The target is the putative HTH-type transcriptional regulator YybR, from bacteria.

Target sequence: MDDNLSLFGKCPVTTAQKVISGKWAIVIFYNLYSGTKRFGELQKLIPGITQAMLTSQLRSLEGYGLINRVVYPEVPPKVEYSLTEIGNKFIPVLKSLENWGSEYISYIKSEKK

Starting antibody Fv, numbered sequentially along each chain: VH: QVQLVQSGAEVKKPGSSVKVSCKASGGTLSNYFVSWVRQAPGQGLEWMGWIYPSLGITNYAQKFQGRVIITADESSNTAYMELNSLKSEDTAVYYCAKSLIEKLRGGGYNYVTAFDIWGQGTMVTVSS VL: DIVLTQTPLSLPVSLGDQASISCRSSQSSLHSNGNDFLHWYLQKPGQSPKLLIYKVSNRFSGVPDRFSGSGSGTDFTLKISRVEAEDLGVYFCSQEVRLTPLTFGAGTKLELK

This is the structural model for those sequences.
């Protein structure tokens, strides 16, 4: 799904769509909102995500500069994830999206009659 | 350190509107959640809503939806709260407050909806 | 809506006493994220509220170590190990539920016997 790659970094909507396009990207933001998490914590907080998928999604978000990955030299090594400054600027957008989602859920329920 | 200074006390009649200002100094409001919280005489605190000024995104408490308008002007570093269709039960001190940014180990940041800086408050009295 | 119930509503003390204030959330199913967003404020007469504790147990800058916060699930506690005159006033807890809305408890007045 790369038909928008030529507009990345040029069109704001296309750029935003690309960086949040991963199946679990928004849910990962939602769980990092509360602060630093370790890999196992994120996996427990996101029902249905596999280790491979979480690894892939975290690498993608890190590659876009939206999350920090920090490794502390312990035995075993301690790896922590958190939002970067630009990643945190997405949180107000996420709150707005949640509000729209609630409105849409109400719409679906009213159409069910 | 950011400081928040609010506009002066106001006396209003029922049915009118009030607009309270909250000017920041010592830092910008652009990338903080700025909330409005009110406190009726002898009562507790009641959150009204927030704005994220750089994006102009607002979120209002359900009780105030439709009556409150929260805005910000980045050029003057000022947030505003307008409350319409005033009633006597709207008599309260109105506070602006900014959210805490928690700097995380490893260089990350976290917005915490804890209010570390508060304005001095603005008394709004609604009487006939 | 989430209701925060504070007990007691009034707490008479002598200087030097240990004080304990409870905040109970009506929503017991808040996951670890709910626990992360419980905060405590002190409001002295004629003043704006001041932040004491954020995210259950973190003391805000400049807050004396005689203040401590604890709790999990729906039950949270603020403790003052030795009450001083400057600690008198009304204590509020607050909690953010889901990214919105924010709720305050009714307050606990700490006052001299």

All structures and binding outcomes here are computed predictions, with no measurements behind them.

Step 1 combines heavy Tyr52Arg/Tyr109Ile with light Leu99Pro. On the target, heavy Tyr52 rests against Pro92, heavy Tyr109 against Glu85 and Asn88, and light Leu99 against Glu98. The predicted effect is strongly negative. No reliable bound arrangement emerges, so the contacts cannot show which swap is responsible.

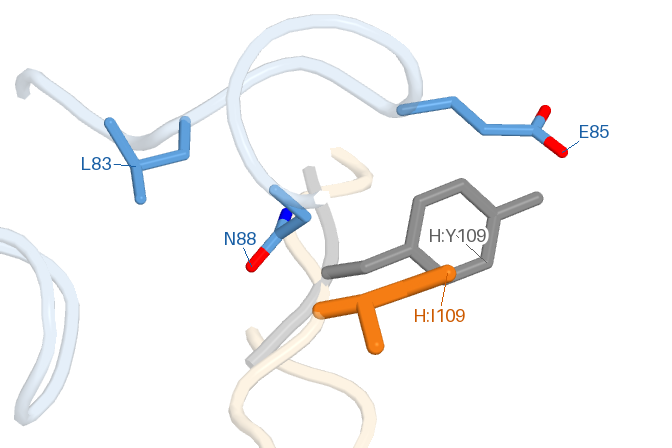
Heavy Tyr109Ile near target Leu83, Glu85 and Asn88, with the old side chain gray, the new one orange and target residues blue. Here and below, any dashes link polar atoms that lie close in one sampled model; some don't hold up in repeat predictions, and the text doesn't count them.

Step 2 makes heavy Thr113Ser in the starting design, where the threonine grazes target Lys95. The swap is computed to be favorable, and this design becomes the current lead. Serine has no lasting target contact, but heavy Asn31 now meets target Lys89, heavy Trp50 meets target Pro92, and the heavy Gly106 backbone hydrogen-bonds to target Asn68. Removing a methyl group may let the loops settle differently.

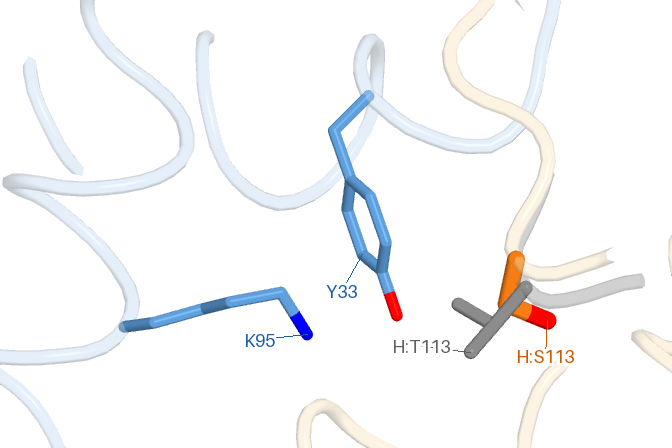
Heavy Thr113Ser with target Tyr33 and Lys95.

Step 3 introduces heavy Leu29Phe/Arg105Gly/Asn110Gln. The leucine has no stable target contact, the arginine brushes target Tyr72, and the asparagine skims target Gly35, Thr36 and Asn88. The variant is expected to be a weaker binder than the current lead. Heavy Gln110 hydrogen-bonds to the backbone of target Tyr33 and Ser34, while heavy Tyr111 exchanges target Tyr33, Ile91 and Lys95 for Asn88. Glycine may loosen the loop, although its effect is not isolated.

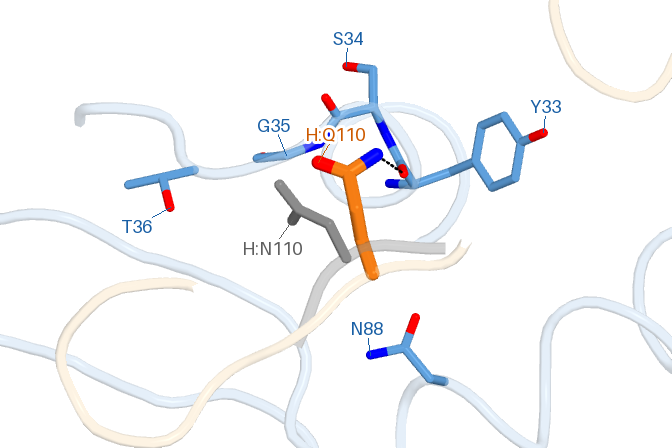
Heavy Asn110Gln with target Tyr33, Ser34, Gly35, Thr36 and Asn88.

In step 4, heavy Arg105Tyr alone replaces the arginine brushing target Tyr72. It is predicted to weaken binding. The new ring lies against target Tyr72, but contacts vanish between heavy Asn31 and target Lys89, heavy Trp50 and target Pro92, and the backbones of heavy Tyr109 and target Leu83. These losses probably outweigh the local gain.

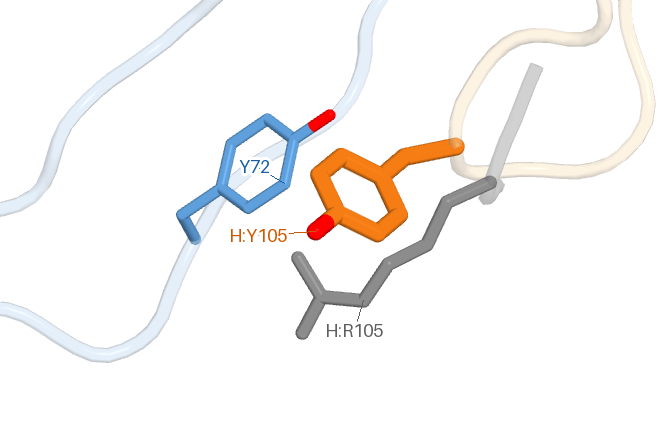
Heavy Arg105Tyr beside target Tyr72.

Step 5 tests heavy Leu29Phe/Tyr109Val/Asn110Gln. Of the old residues, only the tyrosine engages closely, touching target Thr84 and Glu85 while its backbone hydrogen-bonds to target Leu83 and Asn88. The combination is computed to be unfavorable. Valine keeps those bonds and glutamine bonds to the target Ser34 backbone, but the valine misses target Thr84 and Glu85, perhaps because it is too short.

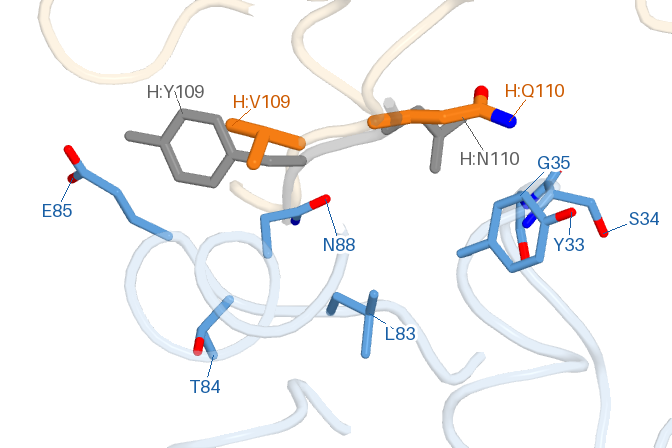
Heavy Tyr109Val/Asn110Gln with target Ser34, Leu83, Thr84, Glu85 and Asn88.

Step 6 joins heavy Leu104Gln/Asn110Gln with light Pro101Asp. The leucine grazes target Thr36 and Ser82, the asparagine skims target Gly35, Thr36 and Asn88, and the proline has no regular partner. The set is predicted to strengthen binding and is carried forward. Heavy Gln104 hydrogen-bonds to the side chain and backbone of target Thr36, and heavy Gln110 to the target Ser34 backbone. Salt bridges link light Asp101 to target Lys95 and heavy Arg105 to target Glu80. Turning loose contacts into polar pairings plausibly explains the gain, though no single swap can be credited.

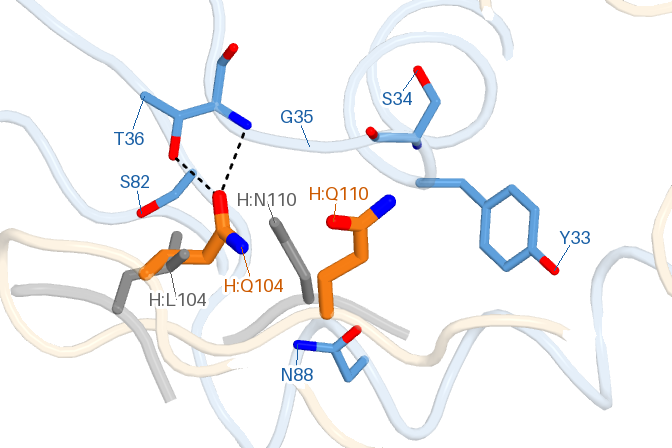
Heavy Leu104Gln/Asn110Gln with target Ser34, Gly35, Thr36 and Ser82.

Step 7, heavy Leu55Trp, changes a CDR-H2 residue lying against target Lys89 and Pro92. A much weaker binder is expected. Tryptophan retains only the Pro92 contact, suggesting that its bulky ring fits poorly against this target helix.

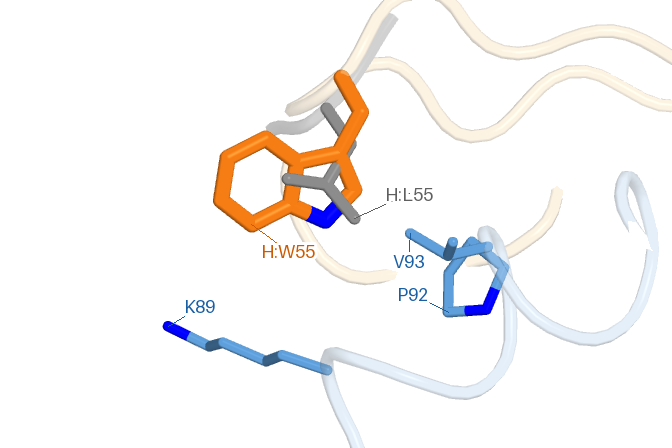
Heavy Leu55Trp beside target Lys89, Pro92 and Val93.

Step 8 makes light Leu30Ala/Phe37Tyr/Leu99Phe. Light Leu30 has no lasting contact, light Phe37 meets target Tyr33 and Ser34, and light Leu99 nestles among target Tyr30, Tyr33, Leu94, Lys95 and Glu98. The predicted effect is negative. These contacts persist, and the tyrosine adds a hydrogen bond to the target Ser34 backbone, so the contacts do not explain the decline.

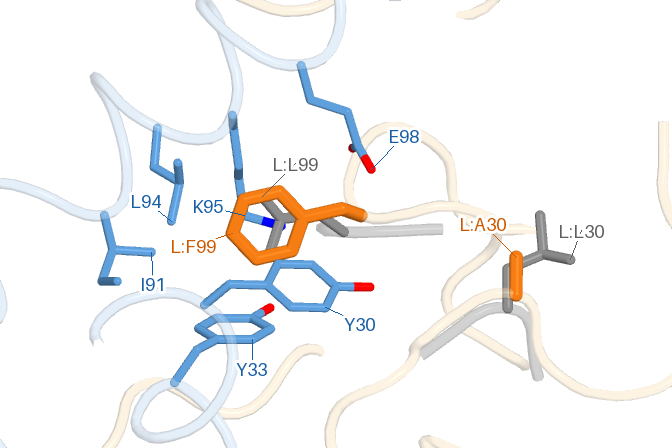
Light Leu30Ala/Leu99Phe with target Tyr30, Tyr33, Leu94, Lys95 and Glu98.

In step 9, heavy Tyr52Leu replaces a ring resting on target Lys89 and Pro92. The swap is computed to be strongly unfavorable. Leucine keeps target Pro92 but loses Lys89, which gains a hydrogen bond from heavy Asn31. A flat aromatic ring probably spans this helix surface better than a branched side chain.

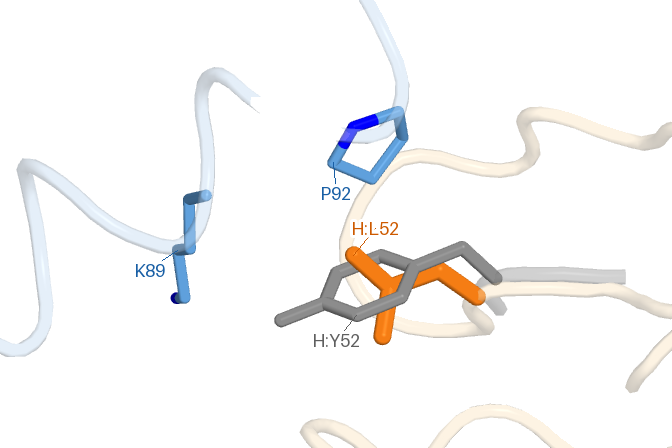
Heavy Tyr52Leu beside target Lys89 and Pro92.

Step 10 is heavy Tyr109Gln, at a residue that touches target Glu85 and Asn88 in the current lead. Binding is predicted to weaken. Glutamine makes backbone hydrogen bonds to target Leu83 and Asn88 but, like valine, loses Glu85. The tyrosine ring therefore seems to supply packing that backbone bonds cannot replace.

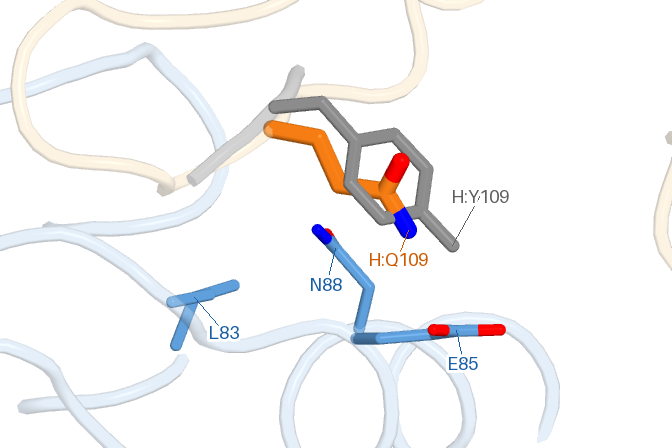
Heavy Tyr109Gln with target Leu83, Glu85 and Asn88.

Step 11, heavy Leu55Phe, returns to the leucine against target Lys89 and Pro92. The predicted effect is negative, though less so than for tryptophan. Phenylalanine keeps those partners and adds target Val93, so lost contacts are not the explanation. The trend suggests a cost that grows with side-chain bulk.

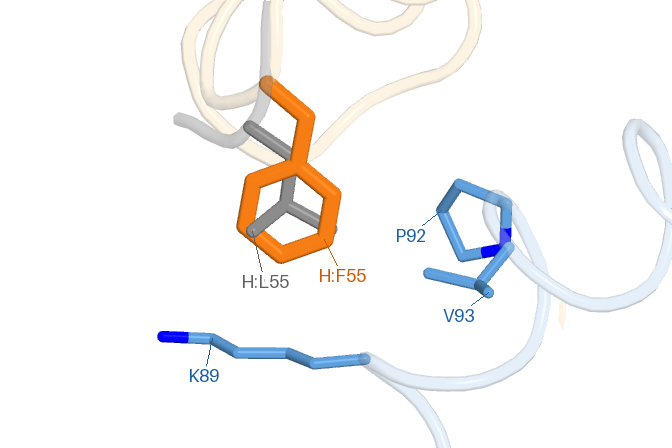
Heavy Leu55Phe beside target Lys89, Pro92 and Val93.

Step 12 makes heavy Tyr111Arg, where the tyrosine leans on target Asn88. The result is expected to be a weaker binder. Arginine only grazes target Tyr33 and Asn88, and heavy Gln104 loses its bond to the target Thr36 backbone. A flexible, charged chain may pack less well here than a ring.

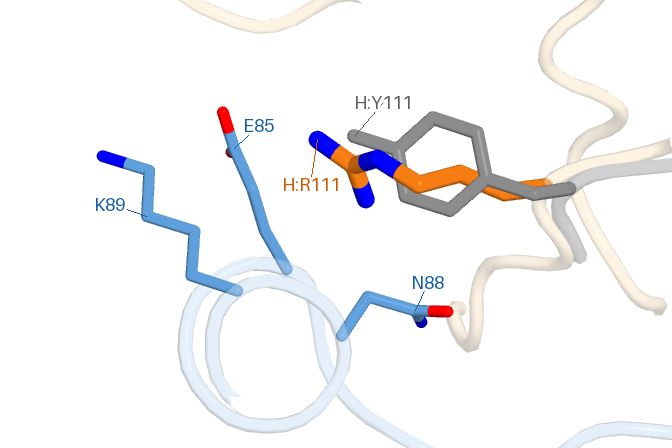
Heavy Tyr111Arg with target Glu85, Asn88 and Lys89.

Step 13 introduces heavy Thr58Ala/Arg105Gly/Gly107Asp. The threonine has no stable contact, and the glycine brushes target Asn68. The arginine lies against target Tyr72 and pairs with Glu80, near the like-charged Lys78. Together the swaps are computed to be unfavorable. The heavy Gly105 backbone hydrogen-bonds to target Asn68, while the aspartate only skims that residue and target Leu83 through Glu85. Losing the arginine side chain may contribute, consistent with steps 3 and 4.

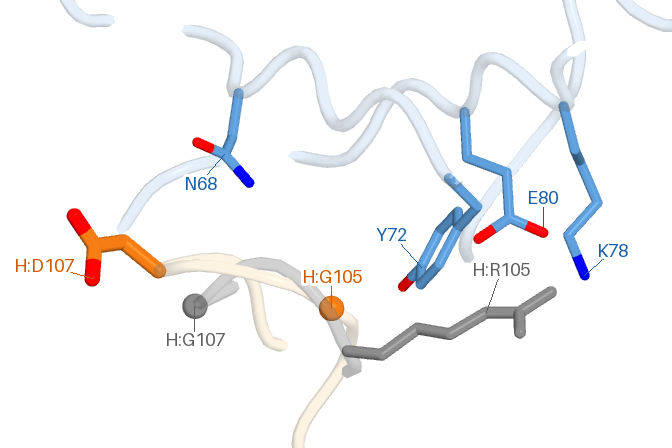
Heavy Arg105Gly/Gly107Asp with target Asn68, Tyr72, Lys78 and Glu80.

Step 14 combines heavy Gly107Arg/Tyr111His with light Leu30His. The glycine brushes target Asn68, the tyrosine leans on target Asn88, and the leucine has no regular partner. The predicted effect is positive, making this design the current lead. Heavy Arg107 settles against target Asn68, which also gains a hydrogen bond from the heavy Arg105 backbone. Heavy His111 keeps target Asn88, and light His30 remains unengaged. A closer fit around target Asn68 may outweigh the loss of heavy Gln104's bond to the target Thr36 backbone, but the swaps' effects cannot be separated.

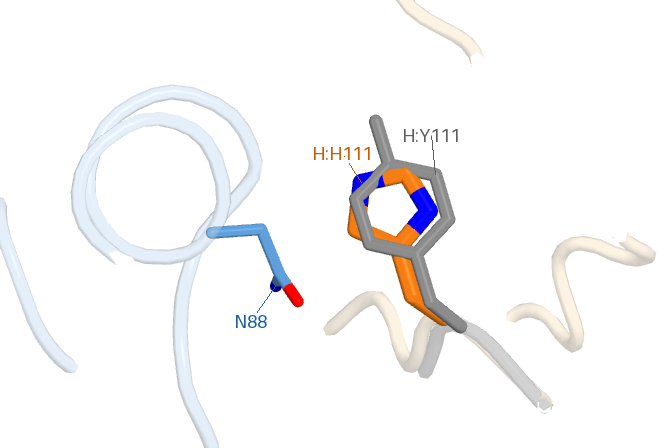
Heavy Tyr111His beside target Asn88.

In step 15, heavy Ser54Trp replaces a serine that just reaches target Lys89. It is predicted to weaken binding greatly. Tryptophan rests against that lysine, and light His31 gains target Tyr33 and Ser34. These added contacts do not explain the loss, though bulk in CDR-H2 may again disturb the fit.

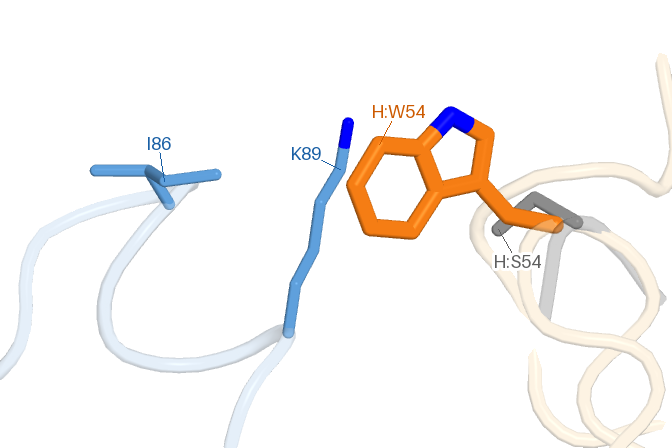
Heavy Ser54Trp with target Ile86 and Lys89.

Step 16 tests heavy Asn31Tyr/Arg107Gly/His111Tyr. The asparagine grazes target Glu85 and Lys89, the arginine meets target Asn68, and the histidine meets target Asn88. This variant is expected to be a far weaker binder. Heavy Tyr31 lies against target Lys89 and heavy Tyr111 adds target Ile91, but glycine scarcely reaches target Asn68. Despite gains elsewhere, heavy Trp50, Tyr52 and Asn59 lose their packing with target Pro92, Lys89 and Lys95, respectively, suggesting that CDR-H2 sits less well on the helix.

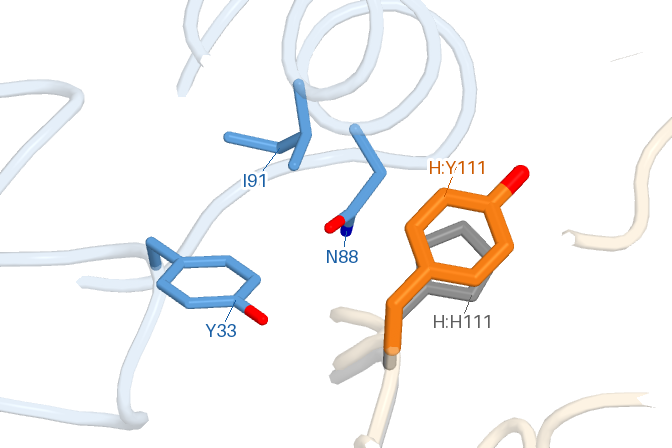
Heavy His111Tyr with target Tyr33, Asn88 and Ile91.

Step 17 joins heavy Tyr109Asp with light Phe37Arg/Glu96Lys. The tyrosine engages target Leu83, Glu85 and Asn88, the phenylalanine covers target Tyr33 and Ser34, and the glutamate hydrogen-bonds to target Tyr33. The set is computed to be strongly unfavorable. No dependable complex is modelled, so charge repulsion, such as between the aspartate and target Glu85, is only a possible cause.

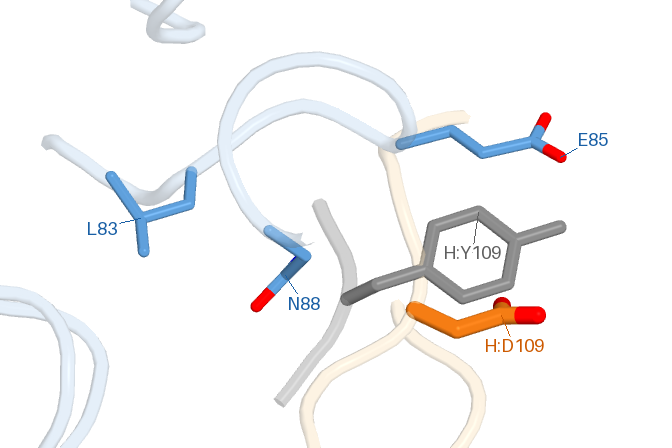
Heavy Tyr109Asp near target Leu83, Glu85 and Asn88.

The best design overall comes from step 14 and carries heavy Leu104Gln/Gly107Arg/Asn110Gln/Tyr111His/Thr113Ser and light Leu30His/Pro101Asp. It is expected to be a far stronger binder than the start, with moderate confidence in its modelled interface.

Final sequence: VH: QVQLVQSGAEVKKPGSSVKVSCKASGGTLSNYFVSWVRQAPGQGLEWMGWIYPSLGITNYAQKFQGRVIITADESSNTAYMELNSLKSEDTAVYYCAKSLIEKQRGRGYQHVSAFDIWGQGTMVTVSS VL: DIVLTQTPLSLPVSLGDQASISCRSSQSSHHSNGNDFLHWYLQKPGQSPKLLIYKVSNRFSGVPDRFSGSGSGTDFTLKISRVEAEDLGVYFCSQEVRLTDLTFGAGTKLELK

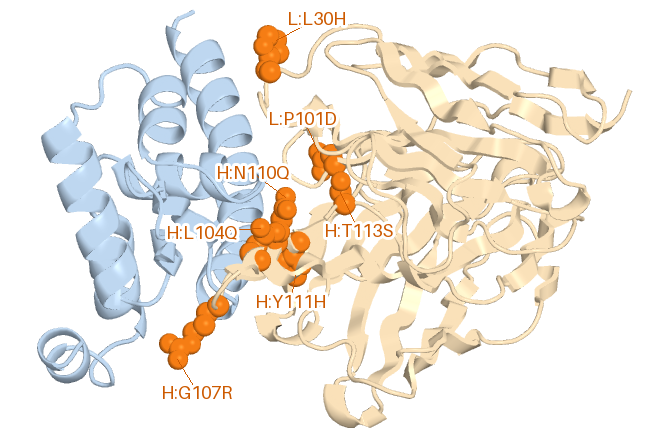
The whole final complex, with the target pale blue, the binder pale orange and side chains that differ from the start as orange spheres.

The predictions favor a binder that covers the target helix from Asn88 to Asn99 with hydrophobic side chains of fitting size: aromatics at heavy 33, 50 and 52, and aliphatics at heavy 55 and 57. Beside target Asn88 they favor tyrosine at heavy 109 and a ring at heavy 111. Light Phe37 and Leu99 cover the patch around target Tyr33, although neither is tested alone.

Around this core, the favored design supplies polar partners: heavy Gln104 and Gln110 for the target Ser34 to Thr36 loop, heavy Arg105 and Arg107 for the strand bearing target Asn68 and Tyr72, light Glu96 for target Tyr33, and light Asp101 for target Lys95. Most of this support comes from grouped swaps, whereas serine at heavy 113 is favorable on its own. The predictions argue against large aromatics at heavy 54 and 55, removing the rings at heavy 52, 109 and 111, and replacing heavy Arg105, even when such swaps add contacts.